Antibody Fv designs against a Hyphomicrobiales helix-turn-helix transcriptional regulator

Target sequence: MITPAQCRAARATLDWSQQQLAEASKIGNATIRNFESGKSSPQNATLDVLRRALEAAGIVFLADGEQADGGPGVRLAKR

Starting binder, with the heavy chain (HC) and light chain (LC) each numbered sequentially: VH: QVQLQESGPGLVKPSQTLSLTCTVSAYSSNSKYRYNWIRQHPGKGLEWIGYIKLNGFTVYNPSLKSRVTISRDTSKNQFSLKLSSVTAADTAVYYCARGDSEKDLSSWGQGTTLTVSS VL: DIQMTQSPSSLSASVGDRVTITCRASQNVASFLAWYQQKPGKVPKPLIYSASNLFSGVPSRFSGSGSGTDFTLTISSLQPEDVATYFCHQYFGLPKTFGAGTKLELK

Folding the sequences together gives this model.
């Protein structure tokens, strides 16, 4: 499931506001704001909708150590 | 009303690097703006090349990513396109344009023709 | 990549006619769709952003509609100065893409 930090990073990669993610995903802006700030943990179905909207716009989410074609990005080094 | 103006050599030989500069005349401290390069091949549609933001963040068209670099010079209100290893297929009119995520490509330069020829 | 298919590729119309040009995206682009007008030898001029909003200075005879995958540009009463090629542009997904254009001519 995407984390608040991954959601913020994906939006930043697309150069989107929270309101643009709301429009693309049909998820309320307040829900996105509270998720990204850590004030709430939405249901997994909601997180899937947010992830799919970001992927449809061109984001590639990576699992630990996963290699995939794509543009420039950042990832945390291993522990 | 921002004004953008492309400049470049007009003619480049195959295998060389194309280098274009866009000069932005209006104050551009707003961090939301995207400074794009777009090209239009003879008799064809438009192709988005990429953009750069004030902070240096870049996004490129994957079809050109291996050959393209977009950079900016904050002191000169300029941003630049470099496209390496050019072929005749890179002959086009090159435009610079400013926009943001709401109003994309809202201000355009006049375009500069770039011909790749021996 | 998100393909943008415009139709028709060209059309002829008379002054005063209502003109409709369509643009279909290969996948959902929400409302991140713009329209541009290009006259021969000129740079593209912005017309519509966010599917339906006019850029400043654009005559009110131009309007845009649609969301998701199907979009329409309408000229309510064609004027001679509207002879141009019209492009749709999606800025939802990466890479950003354009339609191939619709050439509008006078009869």
């Amino acid at each position: 499931m995407i984390t608040p930090a991954q959601c913020r990073a994906a939006r930043a990669t697309l150069d989107w506001s929270q309101q643009q993610l709301a429009e693309a995903s049909k998820i309320g802006n307040a829900t996105i704001r509270n998720f990204e700030s850590g004030k709430s943990s939405p249901q997994n179905a909601t997180l899937d909708v947010l992830r799919r909207a970001l992927e449809a716009a061109g984001i590639v989410f990576l699992a630990d150590g996963e290699q995939a074609d794509g543009g420039p990005g950042v990832r945390l080094a291993k522990r | 009303q921002v004004q953008l103006q492309e400049s470049g050599p007009g003619l480049v030989k195959p295998s060389q690097t194309l280098s274009l500069t866009c000069t932005v005349s209006a104050y551009s401290s707003n961090s939301k703006y995207r400074y794009n390069w777009i090209r239009q091949h003879p008799g064809k549609g438009l192709e988005w090349i990429g953009y750069i933001k004030l902070n240096g963040f870049t996004v490129y068209n994957p079809s050109l990513k291996s050959r393209v670099t977009i950079s900016r010079d904050t002191s000169k209100n300029q941003f630049s396109l470099k496209l390496s290893s050019v072929t005749a297929a890179d002959t086009a009119v090159y435009y610079c344009a400013r926009g943001d995520s709401e109003k994309d490509l809202s201000s355009w330069g006049q375009g500069t023709t770039l011909t790749v020829s021996s | 990549d998100i393909q943008m298919t415009q139709s028709p590729s060209s059309l002829s119309a008379s002054v005063g006619d209502r003109v409709t040009i369509t643009c279909r995206a290969s996948q959902n682009v929400a409302s991140f769709l713009a329209w541009y007008q290009q006259k021969p030898g000129k740079v593209p001029k912005p017309l519509i952003y966010s599917a339906s909003n006019l850029f400043s200075g654009v005559p009110s005879r131009f309007s845009g509609s649609g969301s998701g995958t199907d979009f329409t540009l309408t000229i309510s009463s064609l004027q001679p100065e509207d002879v141009a090629t019209y492009f749709c542009h999606q800025y939802f997904g990466l890479p950003k893409t354009f339609g191939a254009g619709t050439k509008l001519e006078l009869k």

All structures and outcomes here are computer predictions, so the effect of each swap is inferred rather than measured.

Candidate 1. The starting binder is the first template, or best design so far, and receives HC F57Q, LC Q27R and LC F32T. LC F32, in CDR-L1, rests against target W16 and Q20, while HC F57 only grazes target A12 and T13, and LC Q27 target A56. The resulting complex is likely looser than with the template. No reliable pose emerges. Losing the LC F32 ring is a plausible cause, but the swaps cannot be separated.

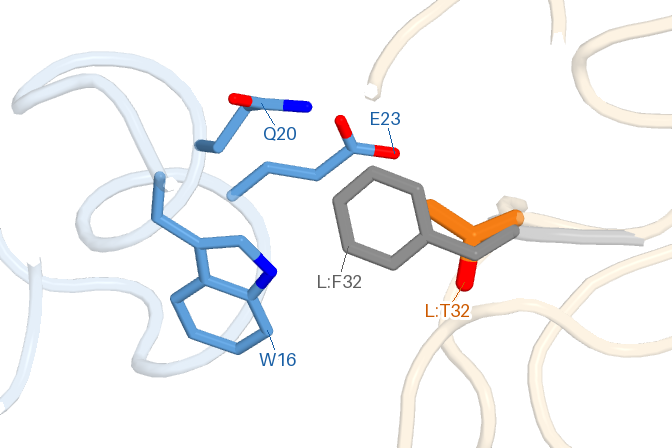
LC F32T laid onto the template's pose near target W16, Q20 and E23, with the old side chain gray, the new one orange and target residues blue. Dashes in these pictures mark polar contacts in a single prediction; a bond that most other predictions lack is treated as absent in the text.

Candidate 2. LC F32L alone replaces the ring lying against target W16 and Q20. This variant's affinity is estimated to be lower than the template's, and its position on the target is uncertain. Leucine is still hydrophobic, which suggests that the size and flat face of phenylalanine matter here.

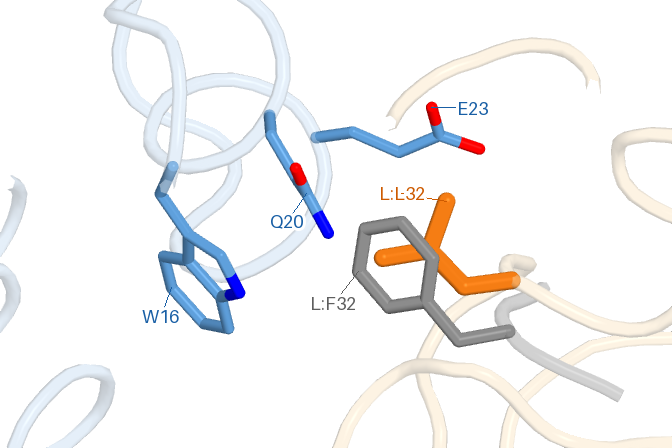
LC F32L beside target W16, Q20 and E23.

Candidate 3. HC F57L is combined with LC F32E, F92L and G93H. In CDR-L3, LC F92 nestles among target W16, A24, A56 and A57, and LC G93 brushes A57. LC F32 also meets target W16, while HC F57 is peripheral. With these swaps, the binder is predicted to grip the target less well. Its contacts are unresolved, but removing both rings around target W16 may be responsible.

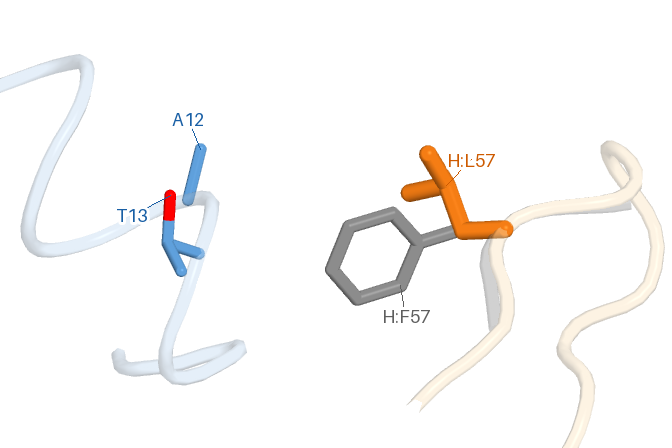
HC F57L overlaid on the template's pose, with target A12 and T13.

Candidate 4. HC K53Y replaces a CDR-H2 lysine that lies against target D15, a loop residue, and forms a salt bridge with it. Introducing the swap lowers the predicted affinity. The variant has no dependable pose. Tyrosine can donate a hydrogen bond but has no positive charge, so the lost pairing with aspartate is the likely cost.

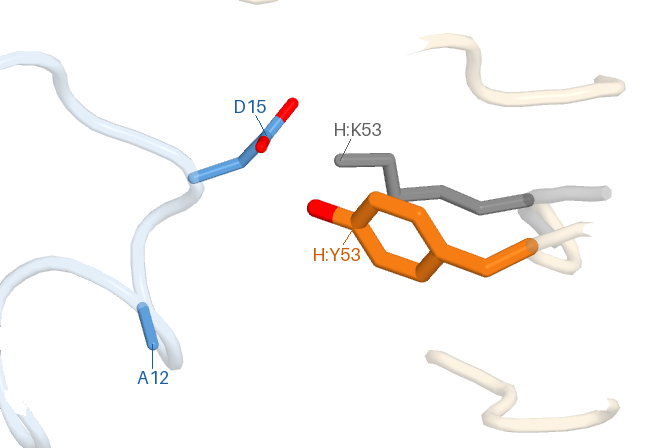
HC K53Y beside target A12 and D15.

Candidate 5. The swaps are HC F57L, HC S101D and LC F92Q. HC S101, in CDR-H3, hydrogen-bonds to target Q20 through both backbone and side chain. LC F92 covers target W16 and nearby alanines, and HC F57 skims the edge. The complex is likely looser than with the template. No clear pose is found, though an acid near target D15 and a polar amide on a hydrophobic patch could each be unfavorable.

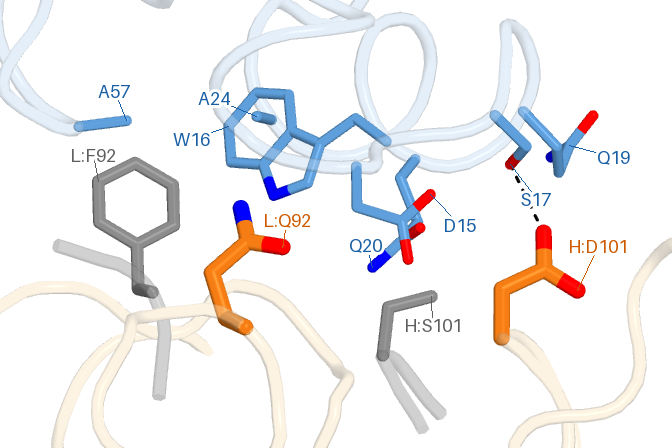
LC F92Q and HC S101D among target residues including D15, W16, Q20 and A57.

Candidate 6. LC G93A, L94A and K96Q all fall in CDR-L3. LC G93 and L94 lightly touch target A57, and LC K96 has no lasting contact. This variant's affinity is estimated to be higher than the template's, and it becomes the new template. LC A93 now sits against target A57, while LC A94 and Q96 make no steady contact and LC S31 loses its hydrogen bond to target E23. The added methyl at LC 93 may fill a small gap beside the target helix, although no swap is tested alone.

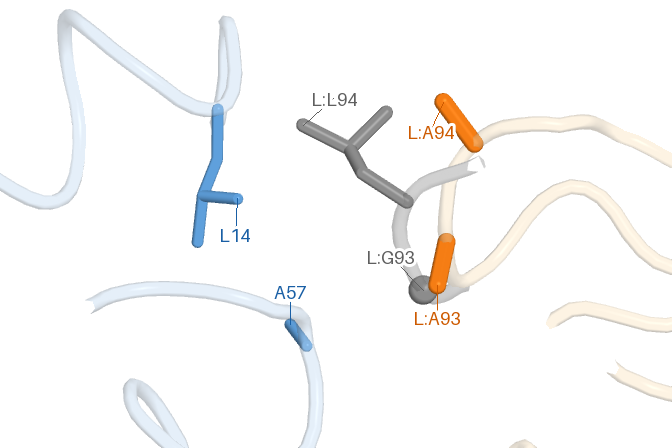
LC G93A and L94A with target L14 and A57.

Candidate 7. HC Y51F and S101R accompany LC F92W and A93V. HC Y51 grazes target L14 and D15, and HC S101 bonds to target Q20. LC F92 contacts target W16, A56 and A57, sharing the last with LC A93. With these swaps, the binder is expected to grip the target far worse. It cannot be placed reliably. Three contacting side chains grow at once, so crowding is a reasonable guess.

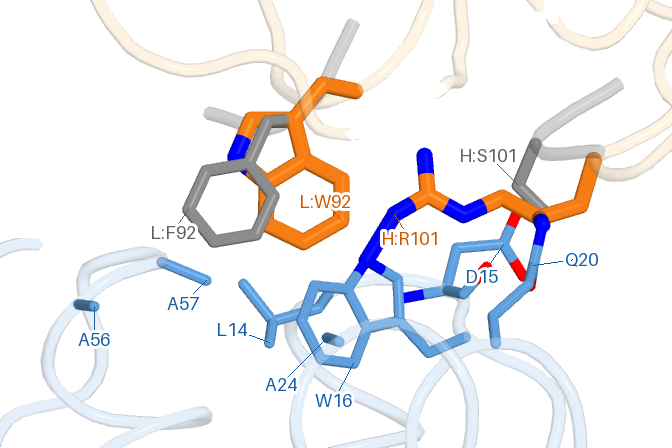
LC F92W and HC S101R with target residues including D15, W16, Q20 and A57.

Candidate 8. HC Y51V, HC F57V and LC F32V turn three aromatics into valine. The HC pair, in CDR-H2, only skim the stretch from target A12 to D15, whereas LC F32 leans on target W16 and Q20. Introducing these swaps greatly lowers the computed affinity. No trustworthy pose results. Valine is probably too short to stand in for LC F32, and the HC swaps may add to the loss.

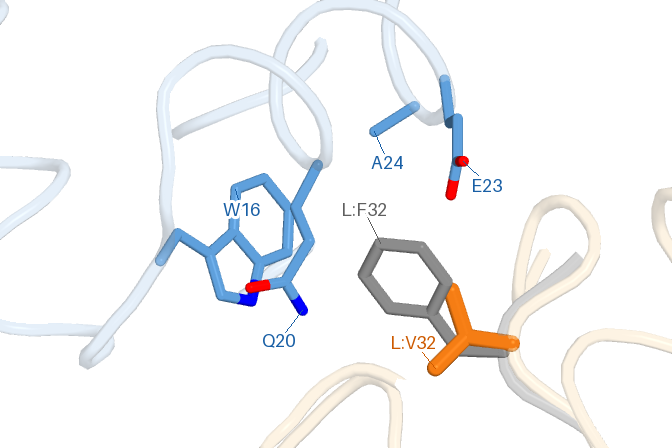
LC F32V laid onto the template's pose, with target W16, Q20, E23 and A24.

Candidate 9. HC R34Q and F57Q come with LC F92R. HC R34, in CDR-H1, holds target D15 through packing, a salt bridge and a hydrogen bond to its backbone. HC F57 makes glancing contacts, and LC F92 covers target W16, A56 and A57. The complex is likely much looser than with the template. Its geometry is uncertain, but the swaps plausibly remove a charge where one is useful and add one on a nonpolar surface.

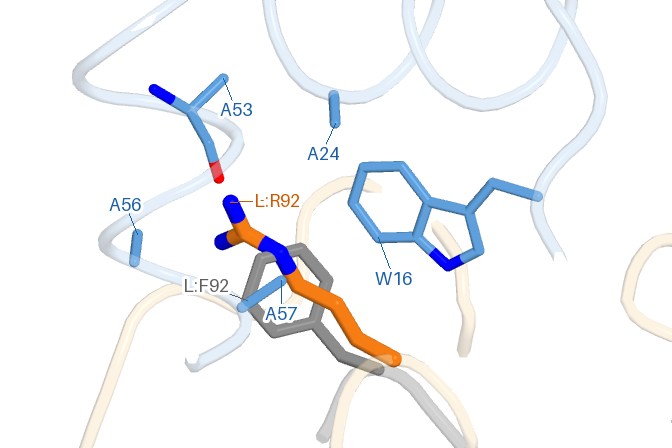
LC F92R overlaid on the template's pose, with target W16, A24, A53, A56 and A57.

Candidate 10. HC D100S changes a CDR-H3 aspartate that has no persistent target contact. The variant's affinity is estimated to be far higher than the template's, and the swap is carried forward. HC S100 makes no steady contact either, but its neighbor HC S101 now presses on target D15. HC F57 reaches target P72, and the hydrogen bond from HC R34 moves from the backbone of target D15 to that of L14. Removing the negative charge may ease repulsion from target D15 or let CDR-H3 settle differently.

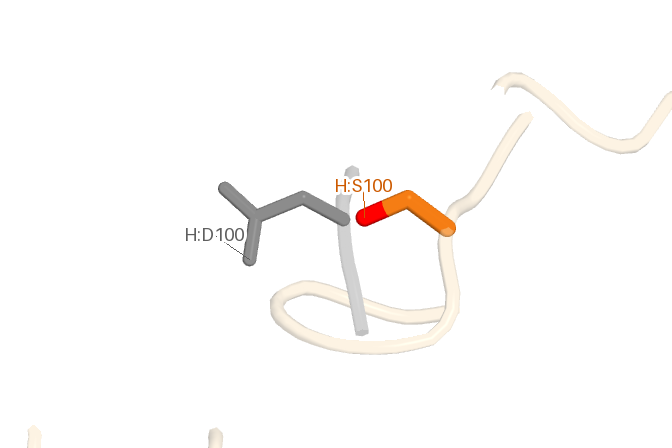
HC D100S, with no target residue near enough to draw.

Candidate 11. HC S101Q is joined by LC F32M and F92V. In the template, HC S101 hydrogen-bonds to the backbone of target D15 and, through its own backbone, to target Q20, while both LC phenylalanines meet target W16. With these swaps, the binder is predicted to hold the target far more weakly. HC Q101 touches target D15 and W16 but lacks those hydrogen bonds. LC M32 still meets target W16 and Q20, LC V92 keeps W16 but loses target A56 and A57, and LC A30 gains target E23. The lost bonds and reduced coverage probably outweigh the gains.

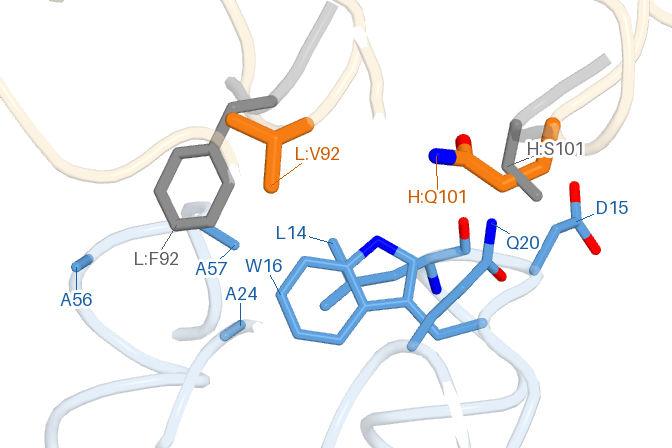
HC S101Q and LC F92V with target residues including D15, W16, Q20, A56 and A57.

Candidate 12. HC S101N is combined with LC S31E, F32W and F92L. HC S101 bonds to target D15 and Q20, LC S31 just reaches target E23, and the phenylalanines lie against target W16. Introducing the set sharply lowers the modelled affinity. No convincing pose remains. Repulsion between LC E31 and target E23 could contribute, as could a poorer fit at the other three positions.

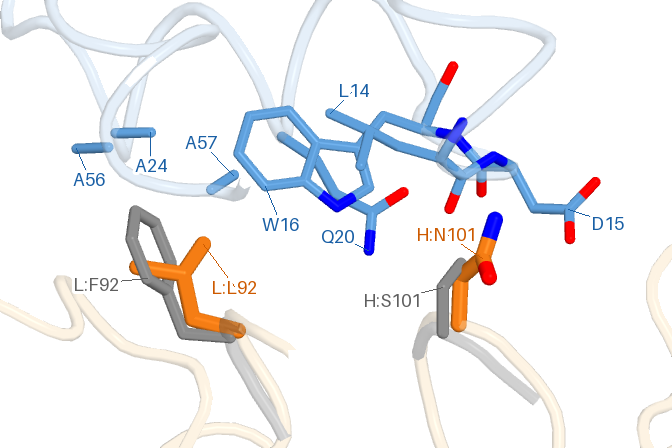
LC F92L and HC S101N laid onto the template's pose, with target residues including D15, W16 and Q20.

Candidate 13. HC S106D alters a CDR-H3 serine with no stable target contact. The complex is likely about as tight as with the template, which stays unchanged. The aspartate also makes no steady contact, suggesting that any penalty for negative charge in this loop depends on where it sits.

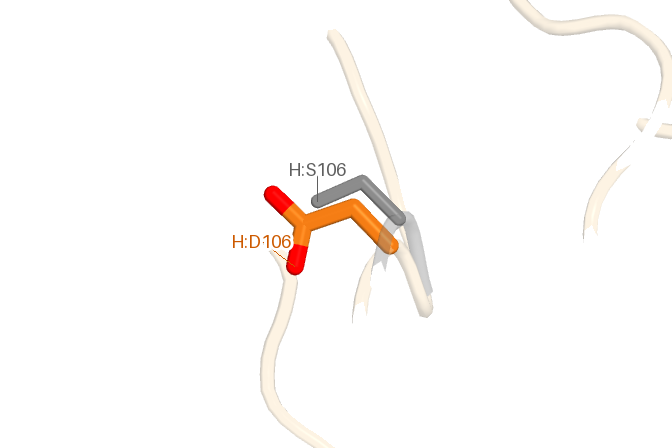
HC S106D, with no target residue within drawing range.

Candidate 14. The swaps are HC F57Y and S101G with LC N28E and F92S. HC F57 rests on target P72, and HC S101 bonds to target D15 and Q20. LC N28 brushes target A24, and LC F92 spans target W16, A56 and A57. Affinity is estimated to be far lower than the template's. The new contacts cannot be assigned, but trimming both HC S101 and LC F92 probably strips away central interactions.

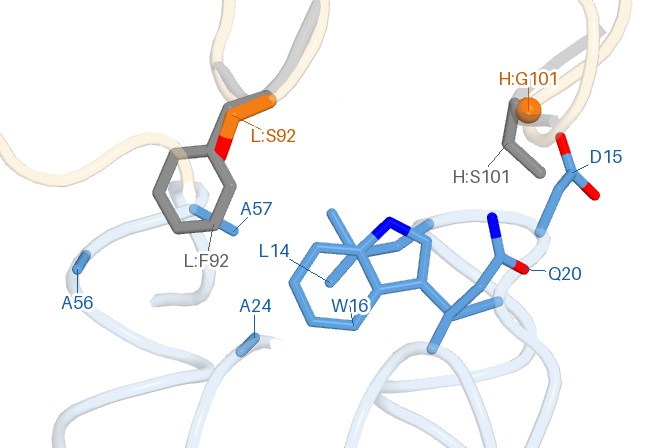
HC S101G and LC F92S overlaid on the template's pose, with target residues including D15, W16, Q20 and A57.

Candidate 15. LC F92L, now alone, replaces the ring on target W16, A56 and A57. With it, the binder is expected to grip the target less well. Leucine meets target W16 and A24 instead. HC R34 loses its salt bridge to target D15, HC S101 its packing on D15, and HC F57 its contact with target P72. HC K53 and F57 pick up target T13, and LC N28 target K26. These scattered changes suggest that the ring helps seat the whole binder.

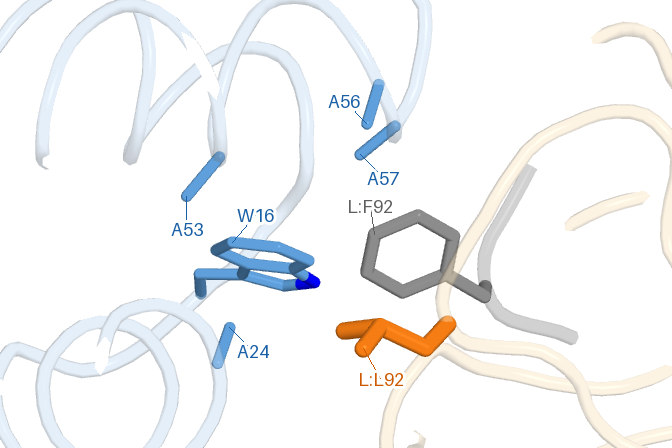
LC F92L beside target W16, A24, A53, A56 and A57.

Candidate 16. LC F92I puts a beta-branched side chain in place of the same ring on target W16, A56 and A57. Introducing it greatly lowers the predicted affinity. Isoleucine touches target W16 and A24, with the same gains and losses elsewhere as leucine. Neither seems able to match the ring's reach, but the contacts do not explain why isoleucine fares worse.

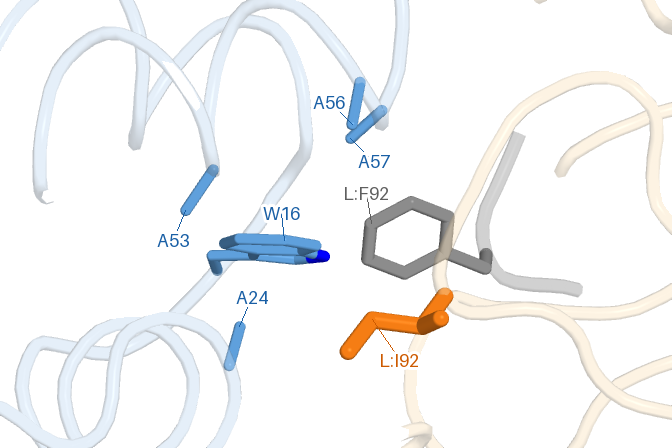
LC F92I beside target W16, A24, A53, A56 and A57.

Candidate 17. HC Y33L in CDR-H1, F57M in CDR-H2 and D104G in CDR-H3 come with LC F55Q in CDR-L2. Of the old residues, only HC F57 has a steady contact, with target P72. The complex is likely tighter than with the template, and all four swaps are kept. HC M57 merely grazes target T13 and the others still make no lasting contact, so contacts do not account for the gain. Removing another CDR-H3 acid might help, but that swap is not isolated.

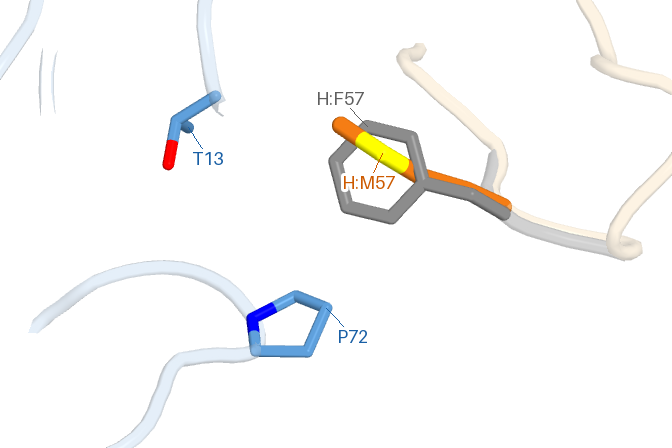
HC F57M with target T13 and P72.

Candidate 17 is the best design overall, with a confidently modelled interface and predicted binding far stronger than at the start. It carries HC Y33L, F57M, D100S and D104G, and LC F55Q, G93A, L94A and K96Q.

Final sequence: VH: QVQLQESGPGLVKPSQTLSLTCTVSAYSSNSKLRYNWIRQHPGKGLEWIGYIKLNGMTVYNPSLKSRVTISRDTSKNQFSLKLSSVTAADTAVYYCARGSSEKGLSSWGQGTTLTVSS VL: DIQMTQSPSSLSASVGDRVTITCRASQNVASFLAWYQQKPGKVPKPLIYSASNLQSGVPSRFSGSGSGTDFTLTISSLQPEDVATYFCHQYFAAPQTFGAGTKLELK

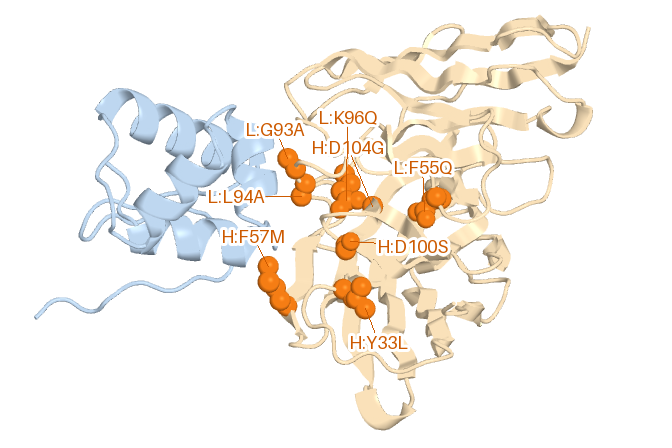
The whole final complex, with the target pale blue, the binder pale orange and side chains that differ from the start as orange spheres.

The predictions favor a binder that offers aromatic rings to target W16 and positive charge to target D15. Phenylalanine suits both LC 32, against target W16 and Q20, and LC 92, against target W16, A56 and A57. Small alanines at LC 30 and 93 fit beside them, on target A24 and A57 respectively. HC R34 and K53 form salt bridges with target D15, HC K32 lies against it, and the small, polar HC S101 links its backbone with target Q20.

The predictions also favor serine over aspartate at HC 100, so residues without a direct contact deserve attention, and they do not require a ring at HC 57. The clearest swaps to avoid are leucine at LC 32, leucine or isoleucine at LC 92, and tyrosine at HC 53, each unfavorable alone. Replacing HC R34 or S101 also looks risky, although that evidence comes only from combined swaps.